User: The target is a DUF6933 domain-containing protein from Paenibacillus, and the binder is a 72-residue minibinder. I have both starting sequences.
Target: MITIALTKKLFELSALVEEQDDAEDELYKWHANVFRMSNKNNVIFMNNQTRYSFILFGVKKLHFRNINQLFVNSLIENLQADNIPDSKITEYVSQSNEIKFTKTSNRSVLGSMTDMVKMTGILVLHYPTQTMNSIVLNQKNNHSPLVKLNSYPEQLMKEALGLQ
Starting binder: MTKYERDVAHNKRVAARFKAGRKASGLSAREFLALLPEADRDAVIDHAFLAYVLGDGDPDDIDKLIVLGLAP

This is the structural model for those sequences.
């Protein structure tokens, strides 16, 4: 089971139903928030344990009908882009057969999401739009010095999945 | 030293060279960043962002300008 803690603003936008958070393993817990950029709504997802993150750009109310698929497909695509073996990805996402949406419960993760949205803005400002797609942007975010644990979110995610 | 620690030290050195080169060029921070190879641009941006994340007072106005997207 995977849980995704949504901000109040994101619950209102998505009309998703709030459920209780029964998950104990922080590696299978995520936070999400909505932010404005380039006159569009965008959603950031961040892992509670590793701060591994990715962004869905240009999200509208209609997309939330398929948010489970969008989350899983984008997660797989980003993990593959970071050279994580398909066997490890499949093992992790096997828990996505059930996804629950919960209240936010971790102010440290929320703070890290705010910082990563700032980093996203810096990247969009300083890189040409022709060379910056969502995967490249997510890779740069996941290899940025966000976490004060002297490591990158990408490296923390690799270690959590049993990689060196 | 870990890879992360080596990268932090490396990024600091690249950022120092960037600041000197930008001053000599007469270009804004944004203009000069756009001319750098991607690896150097990444290093300069990561250095400025780390100062922001740590809550340090920006030790240099150029780091703040990079984070805020302002052209000097």
């Amino acid at each position: 089971m995977i849980t995704i803690a949504l901000t109040k603003k994101l619950f209102e936008l998505s009309a998703l139903v709030e459920e209780q958070d029964d998950a104990e393993d922080e590696l299978y817990k995520w936070h999400a928030n909505v932010f404005r950029m380039s006159n569009k709504n965008n959603v950031i997802f961040m892992n509670n344990q590793t701060r591994y993150s990715f962004i869905l750009f240009g999200v509208k109310k209609l997309h939330f009908r398929n948010i489970n698929q969008l989350f899983v497909n984008s997660l797989i695509e980003n993990l593959q882009a970071d050279n994580i073996p398909d066997s490890k990805i499949t093992e992790y996402v096997s828990q996505s057969n059930e996804i629950k949406f919960t209240k936010t419960s971790n102010r440290s993760v929320l703070g890290s999401m705010t910082d990563m949205v700032k980093m996203t803005g810096i990247l969009v400002l300083h890189y040409p739009t022709q060379t910056m797609n969502s995967i490249v942007l997510n890779q740069k975010n996941n290899h940025s010095p966000l976490v004060k644990l002297n490591s990158y979110p990408e490296q923390l995610m690799k270690e959590a999945l049993g990689l060196q | 030293m870990t890879k992360y620690e080596r990268d932090v030290a490396h990024n600091k050195r690249v950022a120092a060279r960037f600041k000197a080169g930008r001053k000599a060029s007469g270009l804004s921070a944004r203009e000069f960043l756009a001319l750098l190879p991607e690896a150097d641009r990444d290093a300069v941006i990561d250095h400025a962002f780390l100062a922001y994340v740590l809550g340090d007072g920006d030790p240099d106005d150029i780091d703040k300008l990079i984070v805020l997207g302002l052209a000097p």
How does the starting design sit on the target?

Model: Everything here is computed: the structures are models, and the outcomes reflect how good each interface is predicted to be, with no experiment behind them. In the model, the binder lies against target helices and the loops beside them. Helix 3 does most of the work. Its Ile45 and Phe49 pack on a greasy patch that includes Met119, while Glu38 and Asp42 form salt bridges with the target's Lys140. Asp42 also hydrogen-bonds to Tyr127, and Arg41 packs on that same ring. On helix 1, Tyr4 packs along the loop from Pro145 to Tyr152, and Asp7 hydrogen-bonds to Tyr152. Helix 2 adds Leu33 against His126, and helix 4 adds Val67 against Ile122.

User: Trial 1 makes two mutations, L33F on helix 2 and R41L on helix 3. Does binding survive them intact?

Model: No, it is predicted to weaken badly, so the working design stays as it was. Leu33 packs on the target's His126 and Arg41 on Tyr127; with both changed, the model finds no dependable placement for the binder. R41L removes a positive charge and L33F adds bulk, but the pair can't show which one matters.

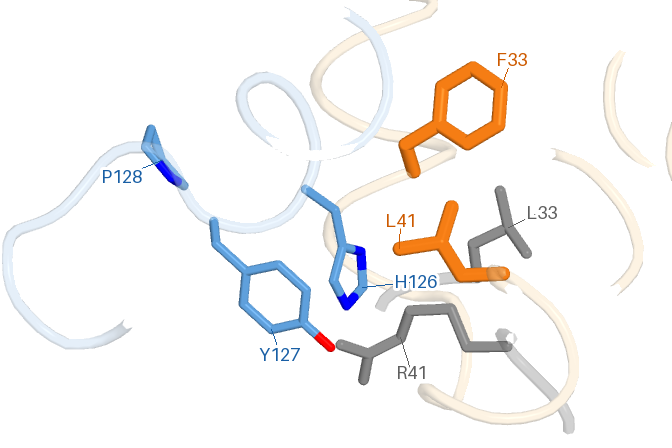
Close-up of L33F and R41L near the target's His126 and Tyr127, with the old side chains in gray, the new ones in orange and the target's residues in blue. Here and below, any dashes link polar atoms that lie close in one sampled model; the discussion ignores those that don't recur across predictions.

User: Trial 2 is V53I, near the end of helix 3. How does it change affinity for the target?

Model: It probably raises it, by a plain margin, and V53I is carried forward. Val53 only grazes Asp115 and Pro145, whereas Ile53 packs on Asp115 and Val147. The likely reason is size: the larger hydrophobic side chain fills more of the space there. There is a modest cost elsewhere, as Arg30 loses its packing on Leu125 and Phe49 its packing on Leu146.

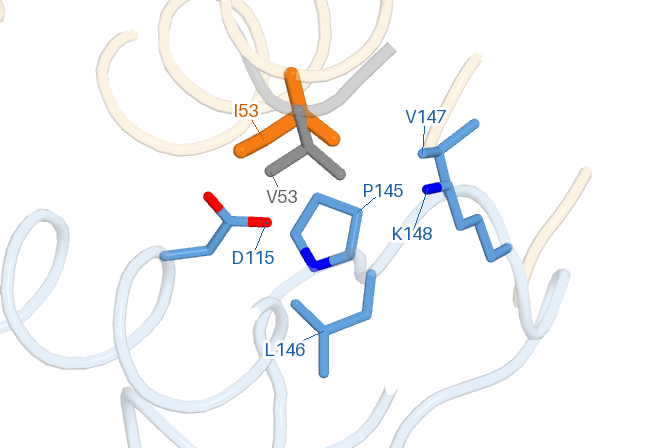
Close-up of V53I beside the target's Asp115, Pro145 and Val147.

User: Trial 3 pairs K3Y on helix 1 with R41F on helix 3. Is the pair tolerated without loss of affinity?

Model: No, a large loss is predicted, and neither mutation is kept. In the working design, Lys3 hydrogen-bonds to the target's His143, while the side chain of Arg41 hydrogen-bonds to the backbone of His126 and packs on Tyr127. The double mutant has no reliable modelled pose. Both mutations swap a positive charge for an aromatic ring, so the blame can't be divided between them.

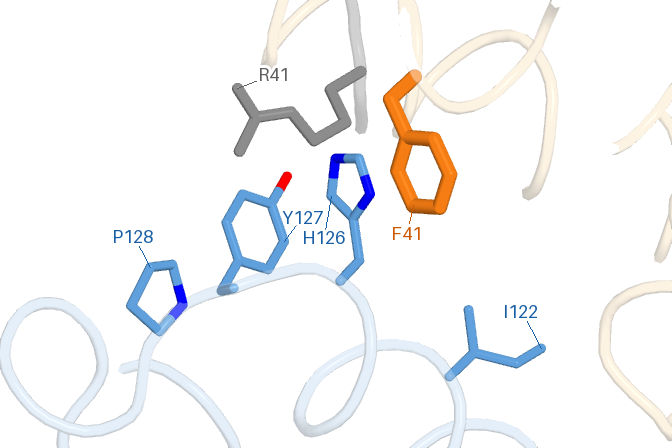
Close-up of R41F near the target's Ile122, His126 and Tyr127.

User: Trial 4 is R41H, alone. Does binding survive it intact?

Model: No, it is predicted to weaken greatly, and Arg41 stays. His41 still hydrogen-bonds to the target's His126 and packs on it, but the bond to that residue's backbone and the packing on Tyr127 are gone. The neighbours suffer too: Glu38 loses its salt bridge with Lys140, the backbone of Asp42 its hydrogen bond to Tyr127, and Ile45 its packing on Tyr127. Histidine is probably too short to replace arginine here.

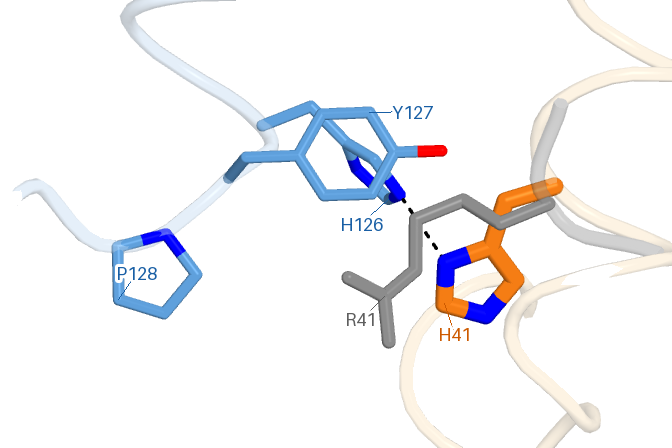
Close-up of R41H near the target's His126 and Tyr127.

User: Trial 5 is D42E, next door on helix 3. How does it change affinity?

Model: It probably lowers it, and by a lot; the working design is unchanged. Asp42 hydrogen-bonds to the target's Tyr127 and forms a salt bridge with Lys140. Glu42 keeps the negative charge, yet the model no longer settles on a pose. Since charge is the same, the extra length of glutamate is the likelier problem.

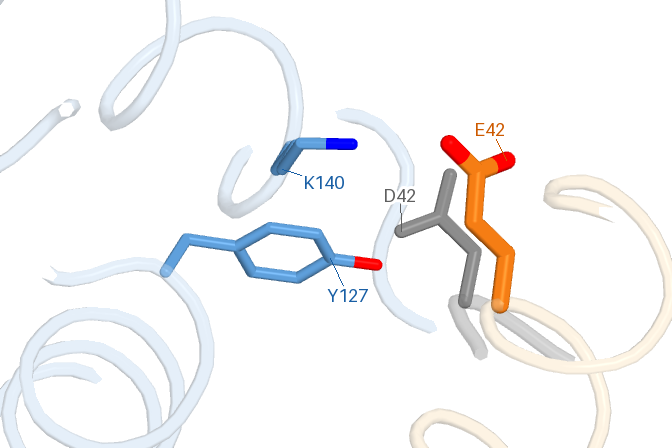
Close-up of D42E near the target's Tyr127 and Lys140.

User: Trial 6 is Y52W, further along helix 3. Is it tolerated without loss of affinity?

Model: No, affinity is predicted to fall sharply, and Tyr52 is retained. Tyr52 packs on the target's Lys118, and with Trp52 that contact can't be placed with any confidence. Tryptophan is also aromatic, so its greater bulk may be what fails to fit, though one contact is thin evidence.

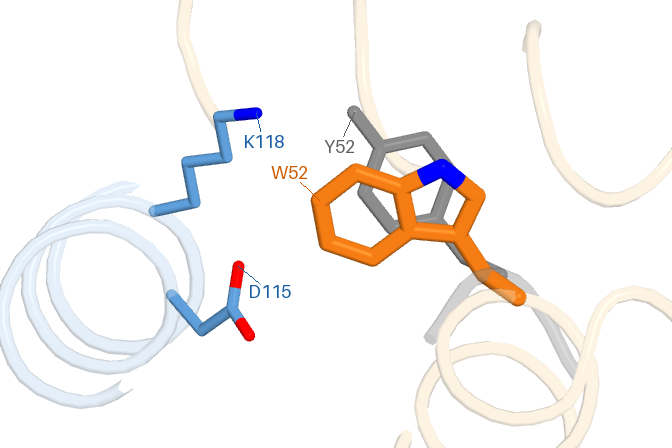
Close-up of Y52W near the target's Asp115 and Lys118.

User: Trial 7 is R41W. Does binding survive it intact?

Model: No, a severe weakening is predicted, and the mutation is dropped. Arg41's hydrogen bond to the backbone of the target's His126 and its packing on Tyr127 have no dependable replacement in the model. Tryptophan offers a large flat surface but no positive charge, and that seems a poor exchange here.

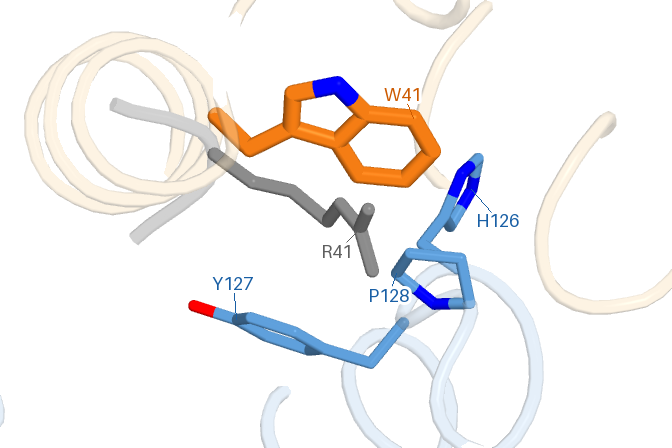
Close-up of R41W near the target's His126 and Tyr127.

User: Trial 8 is L54F, right after the Ile53 now in the working design. How does it change affinity?

Model: It probably lowers it by a wide margin, so Leu54 stays. Leu54 packs on the target's Val147, but the Phe54 variant yields no trustworthy pose. Both side chains are hydrophobic, which points to size: the bulkier ring may not be accommodated.

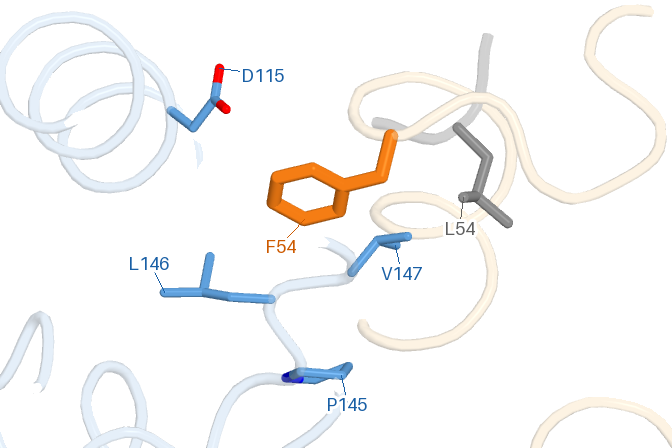
Close-up of L54F near the target's Asp115, Pro145, Leu146 and Val147.

User: Trial 9 is F49N, in the middle of the helix 3 contact surface. Is it tolerated without loss of affinity?

Model: No, a large loss is predicted, and Phe49 remains. Phe49 packs on the target's Asp115 and Met119; with Asn49, the modelled interface is no longer well defined. A small polar side chain probably can't supply the hydrophobic packing of a phenyl ring.

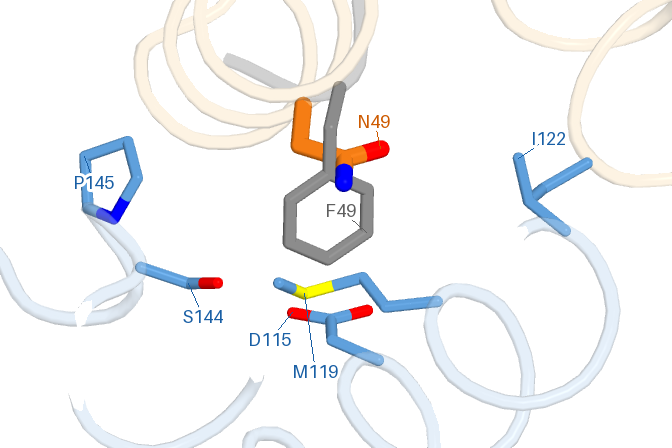
Close-up of F49N near the target's Asp115, Met119 and Pro145.

User: Trial 10 is Y4Q, over on helix 1. Does binding survive it intact?

Model: No, it is expected to weaken heavily, and Tyr4 is kept. Tyr4 packs on the target's Pro145, Asn150, Ser151 and Tyr152, and the model can't place Gln4 there with confidence. Glutamine has no aromatic ring, which is probably what this stretch of loop loses.

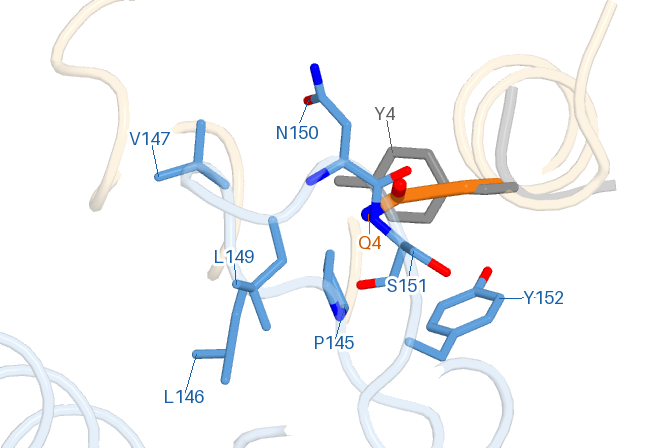
Close-up of Y4Q, with the variant laid onto the earlier design's pose, near the target's Pro145, Asn150, Ser151 and Tyr152.

User: Trial 11 combines Y4F on helix 1 with R41D on helix 3. How does the pair change affinity?

Model: It probably lowers it drastically, and neither mutation is carried forward. Tyr4's packing on the target's 145 to 152 loop and Arg41's contacts with His126 and Tyr127 both lose a reliable modelled position. Y4F removes only a hydroxyl, while R41D reverses a charge. The second is the more drastic change, but this trial alone can't assign the loss.

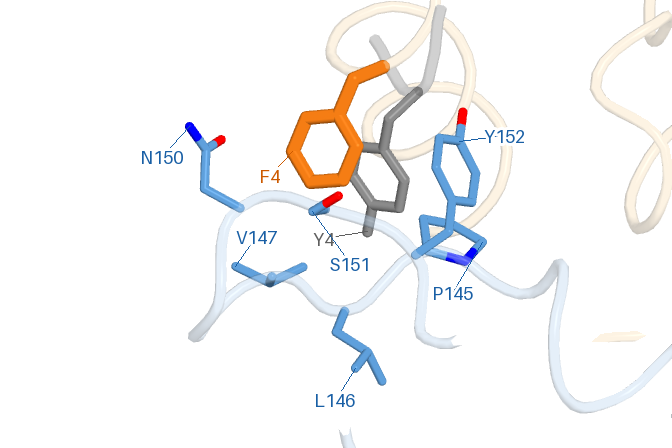
Close-up of Y4F near the target's Pro145, Asn150, Ser151 and Tyr152.

User: Trial 12 pairs D46Q on helix 3 with D56E in the loop that follows. Is the pair tolerated without loss of affinity?

Model: Yes, and affinity is even predicted to improve, by a plain margin; both mutations join the working design. Asp46 packs on the target's Pro145, while the side chain of Gln46 hydrogen-bonds to the backbone of His143. Residue 56 has no steady target contact before or after. The new hydrogen bond makes D46Q the likelier contributor, but the two weren't separated.

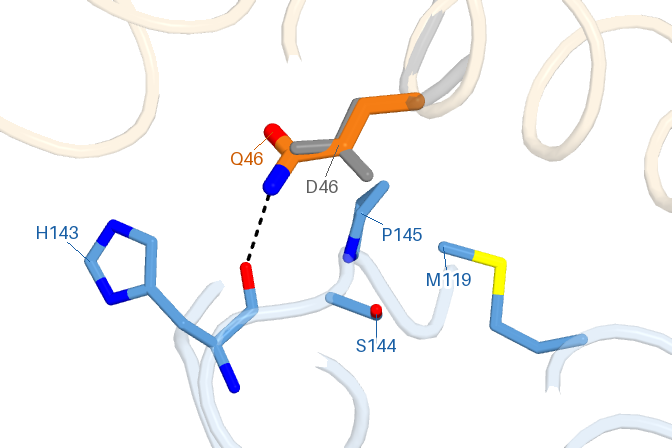
Close-up of D46Q near the target's His143 and Pro145.

User: Trial 13 changes that position again, with Q46E, and adds L50V one turn along. Does binding survive intact?

Model: No, it is predicted to weaken strongly, so Gln46 and Leu50 stay. Glu46 packs on the target's Pro145 but loses the hydrogen bond to the backbone of His143. Val50 keeps Leu50's packing on Pro145 and adds Val147. The lost bond is a plausible cause, though the smaller Val50 can't be cleared.

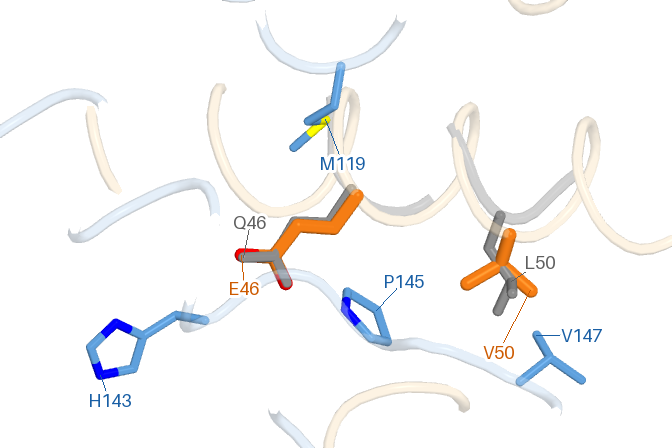
Close-up of Q46E and L50V near the target's His143, Pro145 and Val147.

User: Trial 14 is Y4F by itself. How does it change affinity?

Model: It probably leaves it unchanged, and the working design keeps Tyr4. Phe4 packs on the same target residues as Tyr4: Pro145, Asn150, Ser151 and Tyr152. The ring appears to matter here and the hydroxyl doesn't. That also shifts suspicion for trial 11 towards R41D, although the working design has changed since then.

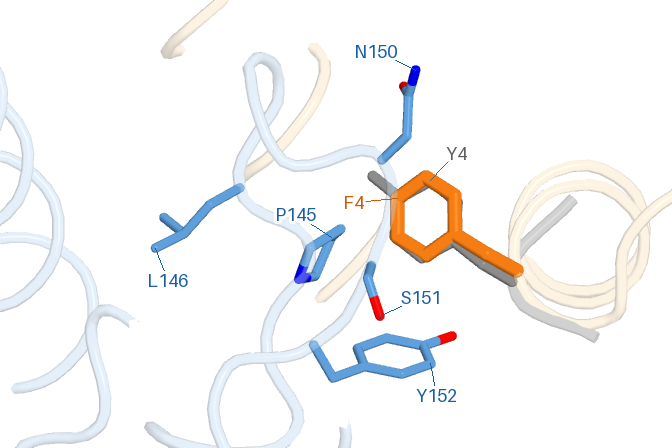
Close-up of Y4F near the target's Pro145, Asn150, Ser151 and Tyr152.

User: Trial 15 is I62E, on helix 4. Is it tolerated without loss of affinity?

Model: Yes, and affinity is predicted to improve by a large margin, so I62E is carried forward. Neither Ile62 nor Glu62 has a steady contact with the target, so direct contact doesn't explain the gain. Elsewhere, Phe49 now also packs on Lys118, and the backbone of Val67 hydrogen-bonds to His126. How a mutation at 62 would bring that about remains unclear.

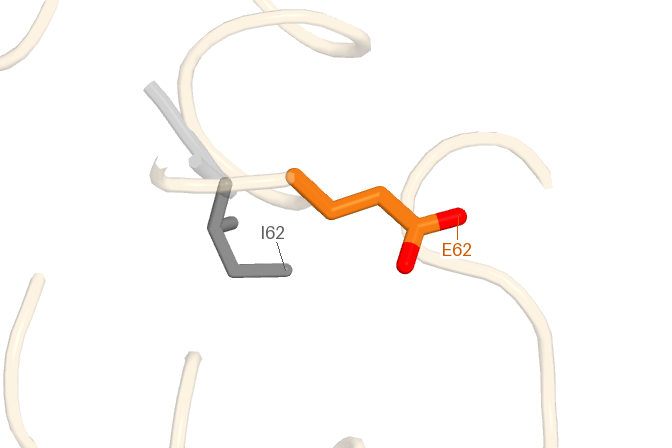
Close-up of I62E, with no target residue close enough to be drawn.

User: Trial 16 is L54N, near the end of helix 3. Does binding survive it intact?

Model: Yes, and it is predicted to improve plainly; L54N is kept. In this working design Leu54 has no steady target contact, and Asn54 just brushes Val147. Phe49 also regains packing on Pro145. Little hydrophobic contact is given up at 54, which may be why a polar residue is acceptable.

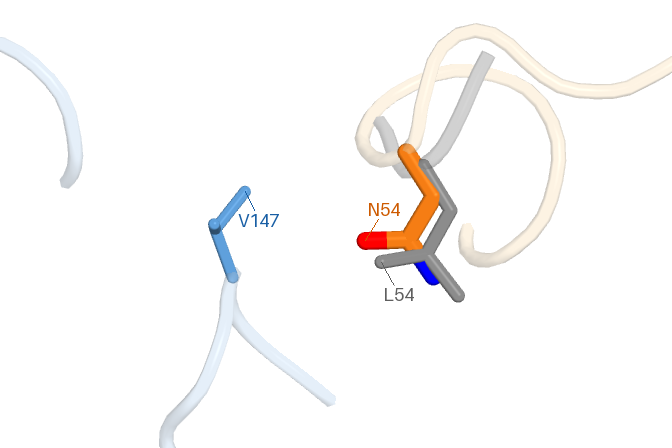
Close-up of L54N near the target's Val147.

User: Which design is the overall best, then?

Model: The one from trial 16, carrying D46Q, V53I, L54N, D56E and I62E. It is predicted to be far better than the start, with a confidently modelled interface, though whether it really binds is unknown.
Final binder: MTKYERDVAHNKRVAARFKAGRKASGLSAREFLALLPEADRDAVIQHAFLAYINGEGDPDDEDKLIVLGLAP

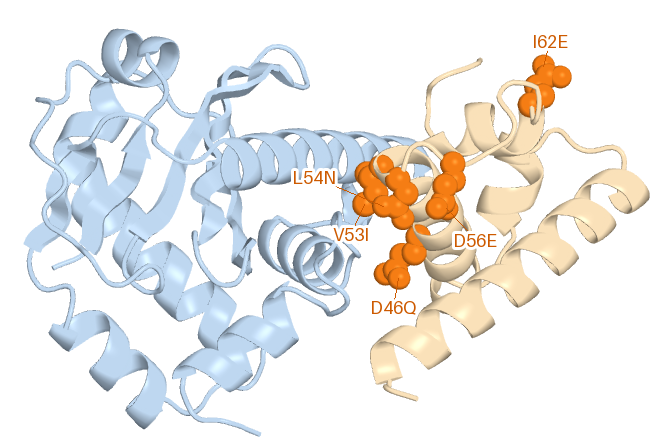
The whole final complex, with the target in pale blue, the binder in pale orange and the side chains that differ from the start as orange spheres.

User: What does this target want from a binder?

Model: The predictions favor a helix that presents both hydrophobic and charged side chains. Against the target's Asp115, Lys118, Met119 and Pro145, they favor Phe at 49, where Asn fares badly, and Ile over Val at 53. Tyr at 52 is preferred to Trp.

Around His126, Tyr127 and Lys140, they favor Arg at 41 and Asp at 42. His and Trp each fail alone at 41, and Leu, Phe and Asp fail there in pairs. At 42, even Glu is disfavored, so matching the charge isn't enough.

Along the loop from Pro145 to Tyr152, position 4 wants an aromatic ring: Tyr and Phe are predicted to do equally well, and Gln poorly. At 46, Gln looks best, with its hydrogen bond to the backbone of His143, but both trials there included a second mutation.

At 54, Asn is favored and bulky Phe is one to avoid. Position 62 is a reminder that a residue without target contact can still matter: Glu is strongly favored over Ile, for reasons the contacts don't reveal.